Biochemist: How does an antibody grip a helical surface crowded with charged and polar side chains that water already solvates well? That is the problem at this site on fungal non-histone chromosomal protein 6.

The target is: MPKAATKSKSGKGAKGGRKKDPNAPKRGLSAYMFFANEQRDNVREENPGISFGQVGKILGERWKALTDKQRAPYEAKAAADKKRYEDEKQAYNAQADGDDDSSS

The starting antibody Fv is: VH: EVQLQQSGADLVKPGASVKLSCTASGFTSTDYIVHWVKQRPEQGLEWIGRIISKNGDTKYDPKFQGKATITTDTSSNTAYLQLSSLTSEDTAVYYCASKPVNSPLDTDYWGQGTSVTVSS VL: DIQMTQSPASLSASVGETVTITCRASGNIGSNLAWYQQKQGKSPQLLVYSGDILADGVPSRFSGSGSGTQYSLKINSLQPEDFGSYYCQHYLNSPWTFGGGTKLEIK

A model of the two together, with the target as the first chain:
Amino acid sequence: MPKAATKSKSGKGAKGGRKKDPNAPKRGLSAYMFFANEQRDNVREENPGISFGQVGKILGERWKALTDKQRAPYEAKAAADKKRYEDEKQAYNAQADGDDDSSS
Amino acid sequence: EVQLQQSGADLVKPGASVKLSCTASGFTSTDYIVHWVKQRPEQGLEWIGRIISKNGDTKYDPKFQGKATITTDTSSNTAYLQLSSLTSEDTAVYYCASKPVNSPLDTDYWGQGTSVTVSS
Amino acid sequence: DIQMTQSPASLSASVGETVTITCRASGNIGSNLAWYQQKQGKSPQLLVYSGDILADGVPSRFSGSGSGTQYSLKINSLQPEDFGSYYCQHYLNSPWTFGGGTKLEIK
Repeated sequence: MPKAATKSKSGKGAKGGRKKDPNAPKRGLSAYMFFANEQRDNVREENPGISFGQVGKILGERWKALTDKQRAPYEAKAAADKKRYEDEKQAYNAQADGDDDSSS
Repeated sequence: EVQLQQSGADLVKPGASVKLSCTASGFTSTDYIVHWVKQRPEQGLEWIGRIISKNGDTKYDPKFQGKATITTDTSSNTAYLQLSSLTSEDTAVYYCASKPVNSPLDTDYWGQGTSVTVSS
Repeated sequence: DIQMTQSPASLSASVGETVTITCRASGNIGSNLAWYQQKQGKSPQLLVYSGDILADGVPSRFSGSGSGTQYSLKINSLQPEDFGSYYCQHYLNSPWTFGGGTKLEIK
């Protein structure tokens, strides 16, 4: 029975090769991404029938038009999310006991 | 300085129509959104609808479909709210509120309100 | 269409107290939520947008919080000028419905 034959290559020993590990921490969102996620439906509401690419262009233009004061809350969210990611990454790496050892 | 100036108070009879105006000044953009809001005496705020100045696109709360018609005249920077087939339920203060499209989120400007009284 | 349920409808408090007003949306509004203050005889004035961002000139004793469907406005250390009516409003998509309002009265 060739059930295991599809996993014949064993040359890859690094734990970092698990790009799609569902338990791996998700990278932090940028300040722009927090803004864009908040505003996307509003942009579509204001521009009926608009394409996906044009939504992105308008979001970028709105982002560039913000003052520093208006941008600061999104920068704070991004900084907090970066901290969240780094803390989770440290915990995830510390739980490597019993998993594949990466020495690459 | 942005200002929204609304038309004066109206006393009207049931069954009539009224057209309220909201004139913007001090905007640096001709692309803005005007919202209309109703407030009955000692009641809460009700969103009526909005118009996008650039293309004239309107949206209404379903309960104002057929009652309210929102239009603009971009040459005079004026938005209008027309109310038809007036009843006592239309007695309220009507506000316009506006912000330029693609402007900062905290640039929400309000007119002073227009009182409409429907009385026989 | 998204409905906003605001509570309480009225609230009596003393100067110096802290109060909290809540709004629940019938669907996820993605922090597209504003809080307005309306003093008697005046137009509404924006206090908070994006759920938790203070509008320009609003005192720091006001704060917004929440996400998804649940939102709150907190007023610390009430001042005499804070009494009036408060409304939440979502602006995700049309219609931009308001909550029913909260009348904040002096005790």

Structural biologist: Every structure and outcome here is a computed prediction, untested by experiment. Numbering is sequential along each chain. I call antibody residues heavy or light, so unlabelled ones belong to the target. At the start, the antibody meets an acidic stretch, E38, D41, E45 and E46, and reaches across to R62, K69, Q70 and P73.

Biochemist: What happens in the first round, light S94R with light W96Q?

Structural biologist: The pair is predicted to be neutral, so the start remains the incumbent, our best design so far. In CDR-L3, light S94 hydrogen-bonds to E45 and light W96 grazes N42, while neither replacement holds a steady contact. The backbone bond from light Y91 to N42 also goes, but a new salt bridge from heavy K59 to E45 may compensate.

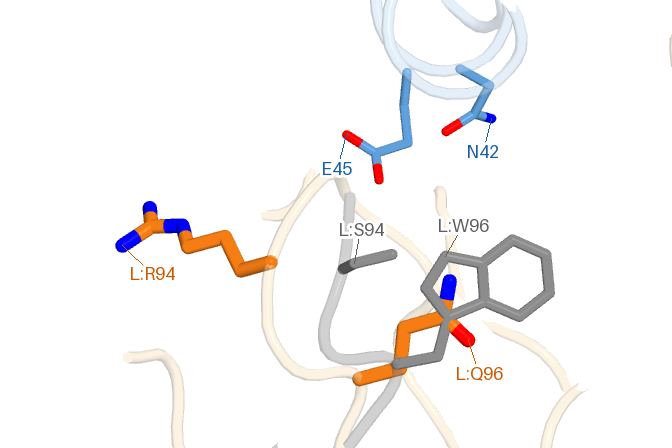
Light S94R and light W96Q near N42 and E45, with old side chains gray, new ones orange and target residues blue. These views use one predicted model apiece and draw its polar contacts as dashes; the description keeps to bonds found in a majority of the models.

Biochemist: And light D52S?

Structural biologist: It ranks higher and becomes the incumbent. The CDR-L2 aspartate only brushes K77, and serine has no lasting contact. Elsewhere, heavy I52 gains packing against P48 and heavy N102 a backbone hydrogen bond to E46, while light Y91 loses its bond to N42. The local contacts don't explain the gain.

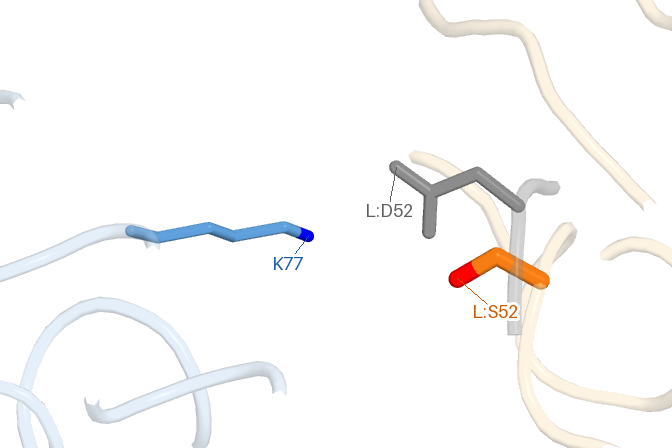
Light D52S beside target K77.

Biochemist: What does light L92E do?

Structural biologist: Predicted binding is much weaker. This CDR-L3 leucine rests against D41, and the glutamate variant cannot be placed with confidence. Setting one carboxylate beside another probably trades packing for repulsion.

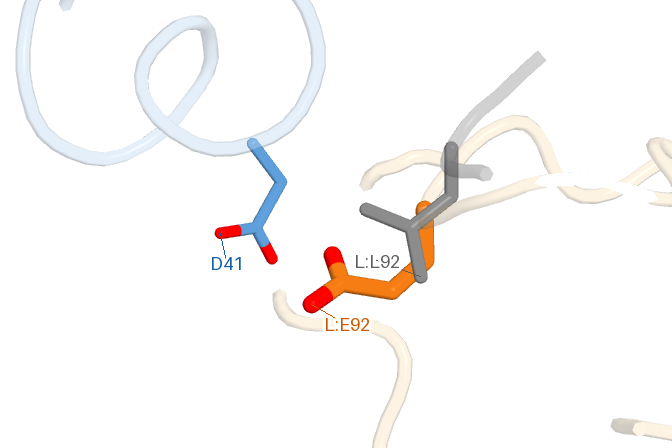
Light L92E beside target D41.

Biochemist: How about heavy K99M, in CDR-H3?

Structural biologist: That is a far poorer predicted binder. The lysine forms a salt bridge with E46, and with methionine no reliable binding mode emerges. Methionine is similarly long but uncharged, which suggests that the positive charge matters.

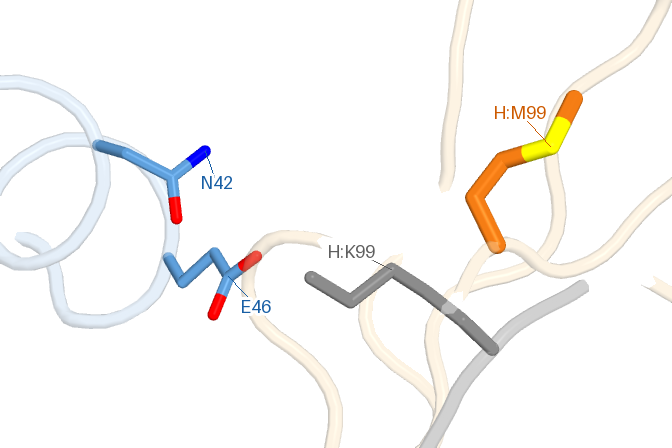
Heavy K99M overlaid on the earlier design's pose, near N42 and E46.

Biochemist: What comes of heavy I52K with light N32L?

Structural biologist: The pair ranks lower. In the incumbent, heavy I52 in CDR-H2 lies against E46 and P48, and light N32 in CDR-L1 hydrogen-bonds to the E38 backbone. The variant's placement is uncertain. Leucine's side chain cannot make that bond, and lysine may pack less well, but either mutation could be responsible.

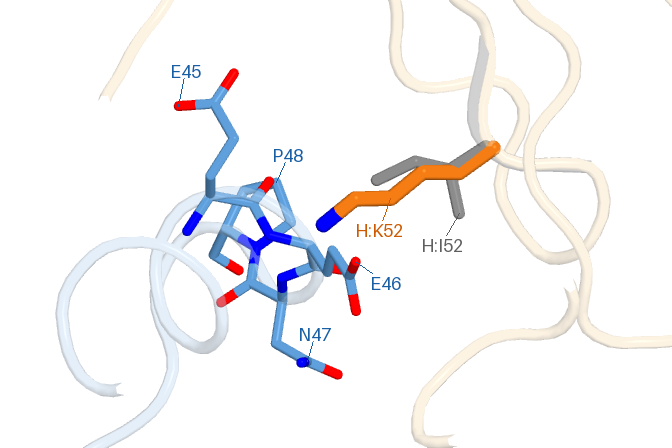
Heavy I52K superimposed on the earlier pose, with E45, E46, N47 and P48.

Biochemist: And heavy I52E alone?

Structural biologist: It is predicted to be strongly deleterious. Isoleucine's packing with E46 and P48 gives way to an unsettled complex. A likely cause is the added negative charge beside E45 and E46.

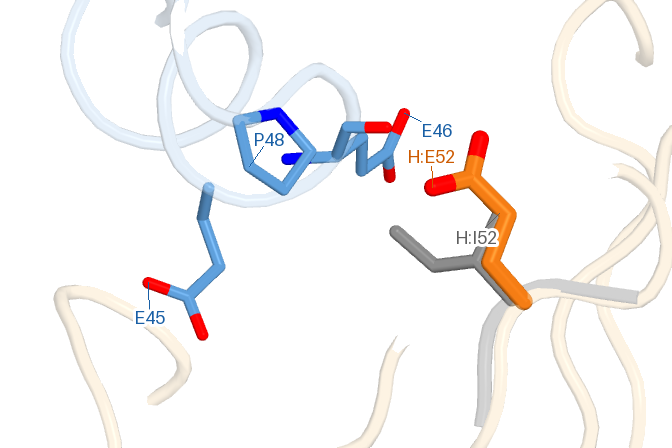
Heavy I52E on the earlier pose, near E45, E46 and P48.

Biochemist: The next round combines heavy I33L, light S31I and light S50M. How does it fare?

Structural biologist: It is expected to be a weaker binder. Beforehand, heavy I33 sits against E46, light S31 skims K77 and light S50 hydrogen-bonds to E38. Afterwards there is no dependable pose. Losing the hydroxyl that meets E38 is a plausible cost, though the three effects cannot be separated.

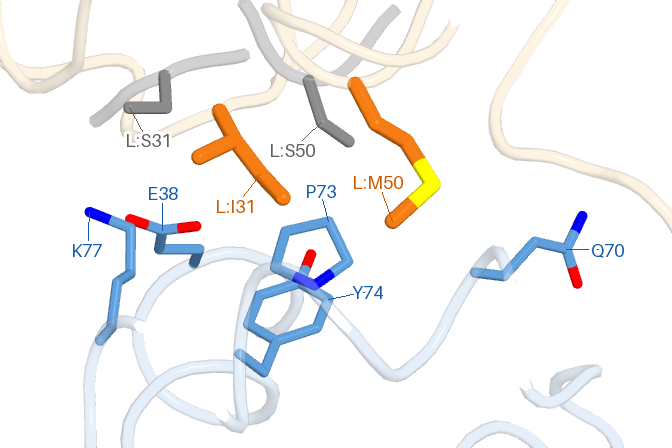
Light S50M and light S31I with E38, Q70, P73, Y74 and K77.

Biochemist: What about heavy I52L, heavy K54Y and heavy V101I?

Structural biologist: Predicted binding is stronger, and all three carry forward. Heavy L52 keeps the packing against E46 and P48. Heavy Y54 hydrogen-bonds to the E46 backbone, where lysine had no steady partner. Heavy I101 presses against E46, whereas valine only grazed E46 and N47. Heavy L105 also gains contact with L66, as do light Y49 and light I53 with Q70. A closer fit around E46 may explain the result, but no single mutation can take the credit.

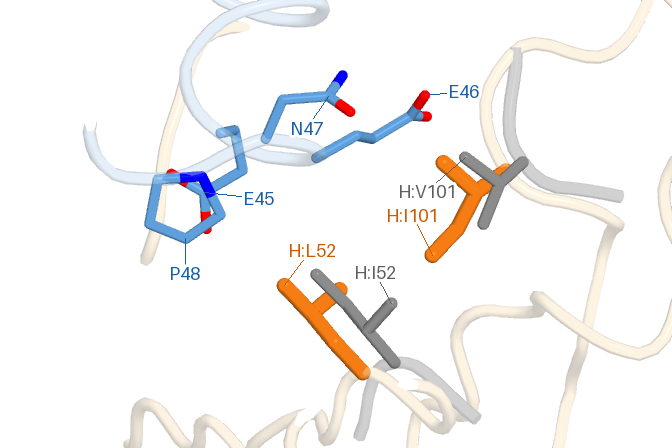
Heavy I52L and heavy V101I around E45, E46, N47 and P48.

Biochemist: Where does heavy N102G land?

Structural biologist: It ranks far lower. In the incumbent, this CDR-H3 asparagine hydrogen-bonds to N47 and R62 and, through its backbone, to E46. The glycine variant has no trustworthy placement. Glycine removes the side-chain amide and may also loosen the loop.

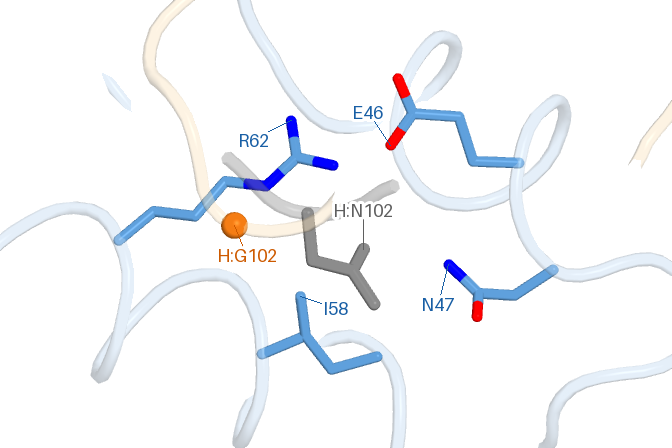
Heavy N102G laid over the earlier pose, with E46, N47, I58 and R62.

Biochemist: And light G30I?

Structural biologist: That is a far better predicted binder and the new incumbent. Glycine in CDR-L1 hardly reaches E38, whereas isoleucine packs against it, and heavy L105 gains a backbone hydrogen bond to Q70. Glutamate has a hydrocarbon stem beneath its charged tip, so even this acidic residue plausibly offers a surface for a nonpolar side chain.

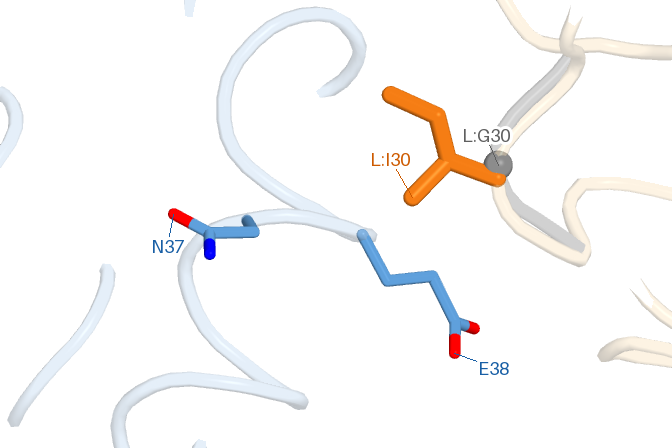
Light G30I beside N37 and E38.

Biochemist: What follows from heavy P104I with light N93R?

Structural biologist: The pair is predicted to be beneficial, and both join the incumbent. Heavy P104 lies against A65, while isoleucine reaches F35, L66 and Q70, a partly hydrophobic patch. Light N93 only brushes E45, while arginine forms a salt bridge with D41. Light S94 gains a backbone bond to E45, although heavy K59 loses a salt bridge there and heavy L105 loses its L66 and Q70 contacts. Both mutations look chemically well matched, but their shares are unknown.

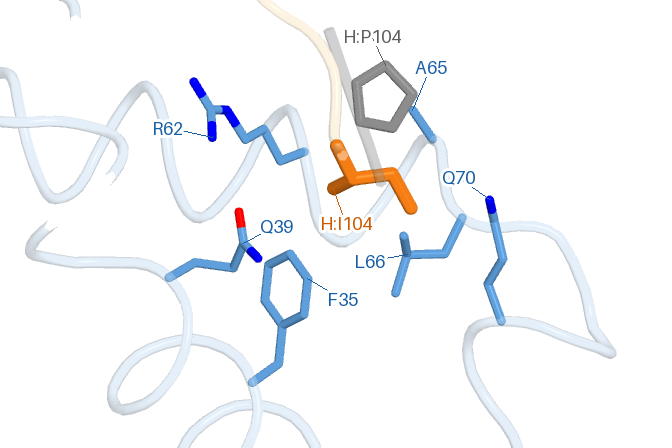
Heavy P104I among F35, Q39, R62, A65, L66 and Q70.

Biochemist: How do heavy K99L, light N32K and light Y91L do together?

Structural biologist: The variant is expected to be a much weaker binder. Heavy K99 pairs with E46, light N32 bonds to the E38 backbone, and light Y91 has no stable target contact. The new contacts cannot be read reliably. Losing the lysine's charge echoes heavy K99M, though the other mutations may contribute.

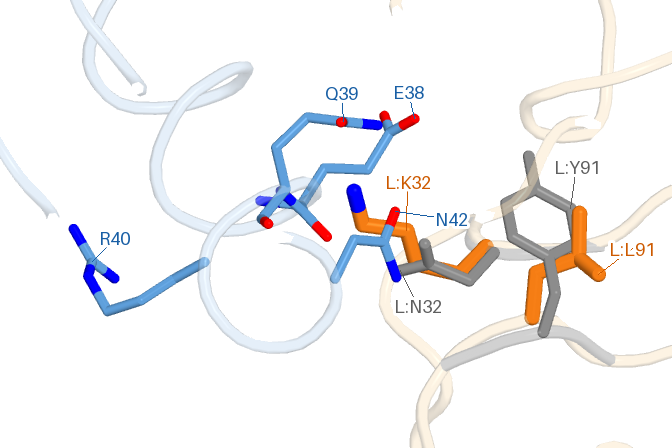
Light N32K and light Y91L on the earlier pose, near E38, Q39, R40 and N42.

Biochemist: And light N32S, light S50N and light S52M?

Structural biologist: They rank much lower. Light N32 and light S50 both hydrogen-bond to E38, while light S52 just skims P73. The variant finds no convincing pose. Serine and asparagine can both donate hydrogen bonds, but their reach differs, so the swap may spoil the geometry at E38. Methionine's bulk could also matter.

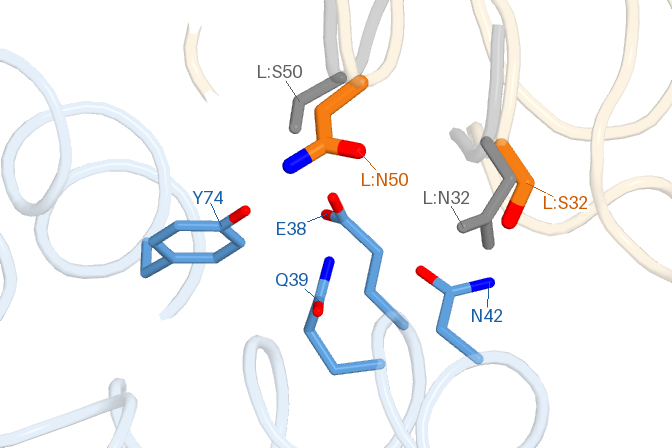
Light N32S and light S50N overlaid on the earlier pose, with E38, Q39, N42 and Y74.

Biochemist: What about heavy I101W?

Structural biologist: Predicted binding is far weaker. Isoleucine fits against E46, and with tryptophan the arrangement becomes uncertain. Since valine and isoleucine are both accommodated, the large indole ring probably exceeds the available space.

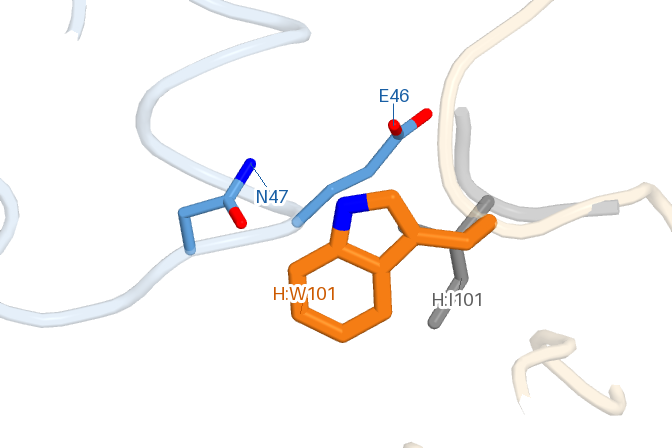
Heavy I101W superimposed on the earlier pose, beside E46 and N47.

Biochemist: How does light S52L with light D56W compare?

Structural biologist: It is a much poorer predicted binder. Light S52 has only a glancing contact with P73, but light D56 forms a salt bridge with K69, which tryptophan cannot do. That loss is a likely cause, although with two mutations and no reliable pose, the leucine remains a suspect.

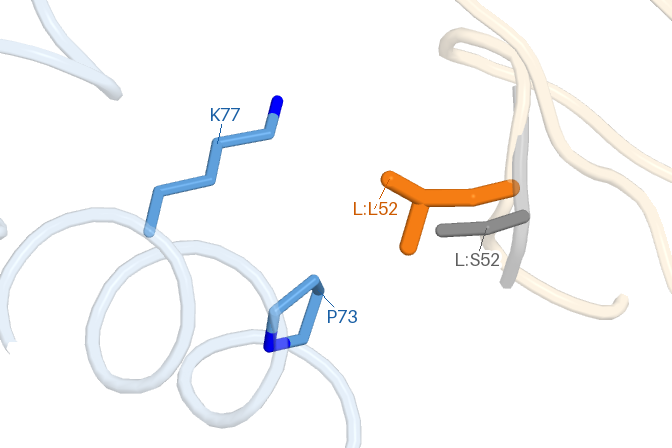
Light S52L on the earlier pose, near P73 and K77.

Biochemist: And heavy L52I, heavy I104P and light R93L?

Structural biologist: Together they are predicted to be strongly deleterious. In the incumbent, heavy L52 meets E46 and P48, heavy I104 covers F35, L66 and Q70, and light R93 pairs with D41. The variant has no well-defined placement. Both heavy positions return to residues tolerated earlier, and leucine cannot form the salt bridge, so the drop may reflect several losses combined.

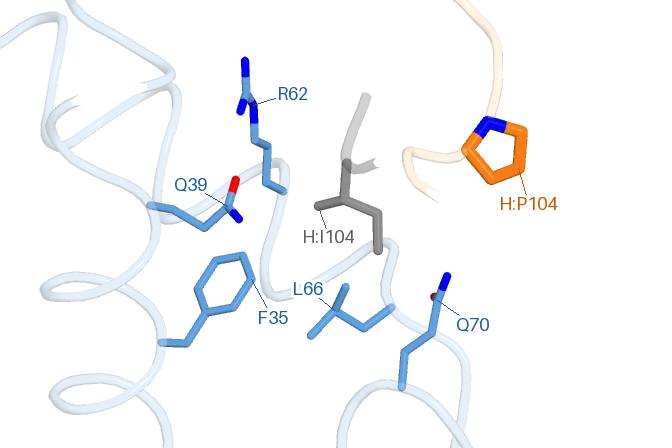
Heavy I104P laid over the earlier pose, with F35, Q39, R62, L66 and Q70.

Biochemist: Which design is best overall?

Structural biologist: The incumbent from round eleven, which ranks far higher than the start and has a confidently predicted interface. It carries heavy I52L, K54Y, V101I and P104I, with light G30I, D52S and N93R.

Its sequence is: VH: EVQLQQSGADLVKPGASVKLSCTASGFTSTDYIVHWVKQRPEQGLEWIGRILSYNGDTKYDPKFQGKATITTDTSSNTAYLQLSSLTSEDTAVYYCASKPINSILDTDYWGQGTSVTVSS VL: DIQMTQSPASLSASVGETVTITCRASGNIISNLAWYQQKQGKSPQLLVYSGSILADGVPSRFSGSGSGTQYSLKINSLQPEDFGSYYCQHYLRSPWTFGGGTKLEIK

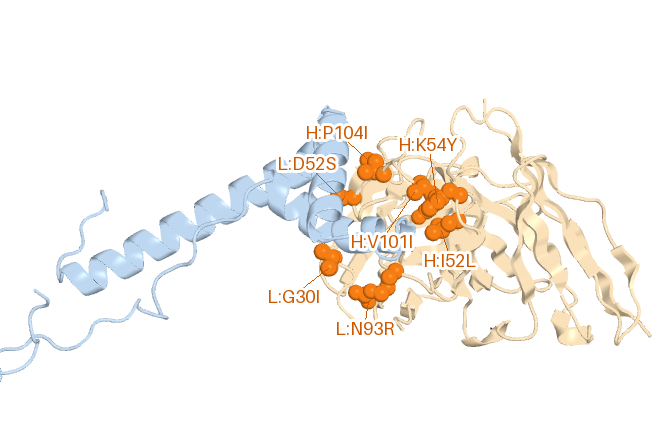
The whole final complex, with the target pale blue, the binder pale orange and side chains that differ from the start as orange spheres.

Biochemist: So what does this target want from a binder?

Structural biologist: The predictions favor complementary charges surrounded by snug packing. Heavy R50 pairs with E45, heavy K99 with E46, light R93 with D41 and light D56 with K69. Medium-sized aliphatic side chains supply the packing: heavy L52 and heavy I101 around E46, heavy I104 on F35 and L66, light I53 on Q70 and P73, and light L92 on D41. Light I30 on E38 gives the largest predicted gain from a single mutation.

Hydrogen bonds complete the modelled fit, from light N32 and light S50 to E38, heavy Y54 to the E46 backbone, light S94 to E45 and light Y49 to Q70. Asparagine is also much preferred to glycine at heavy 102, although its bonds are not among the final design's main contacts.

The predictions disfavor acids at heavy 52 or light 92, removing the charge at heavy 99, and a ring as large as tryptophan's at heavy 101. They also caution against replacing light N32, light S50 or light D56, though that evidence comes only from combined mutations.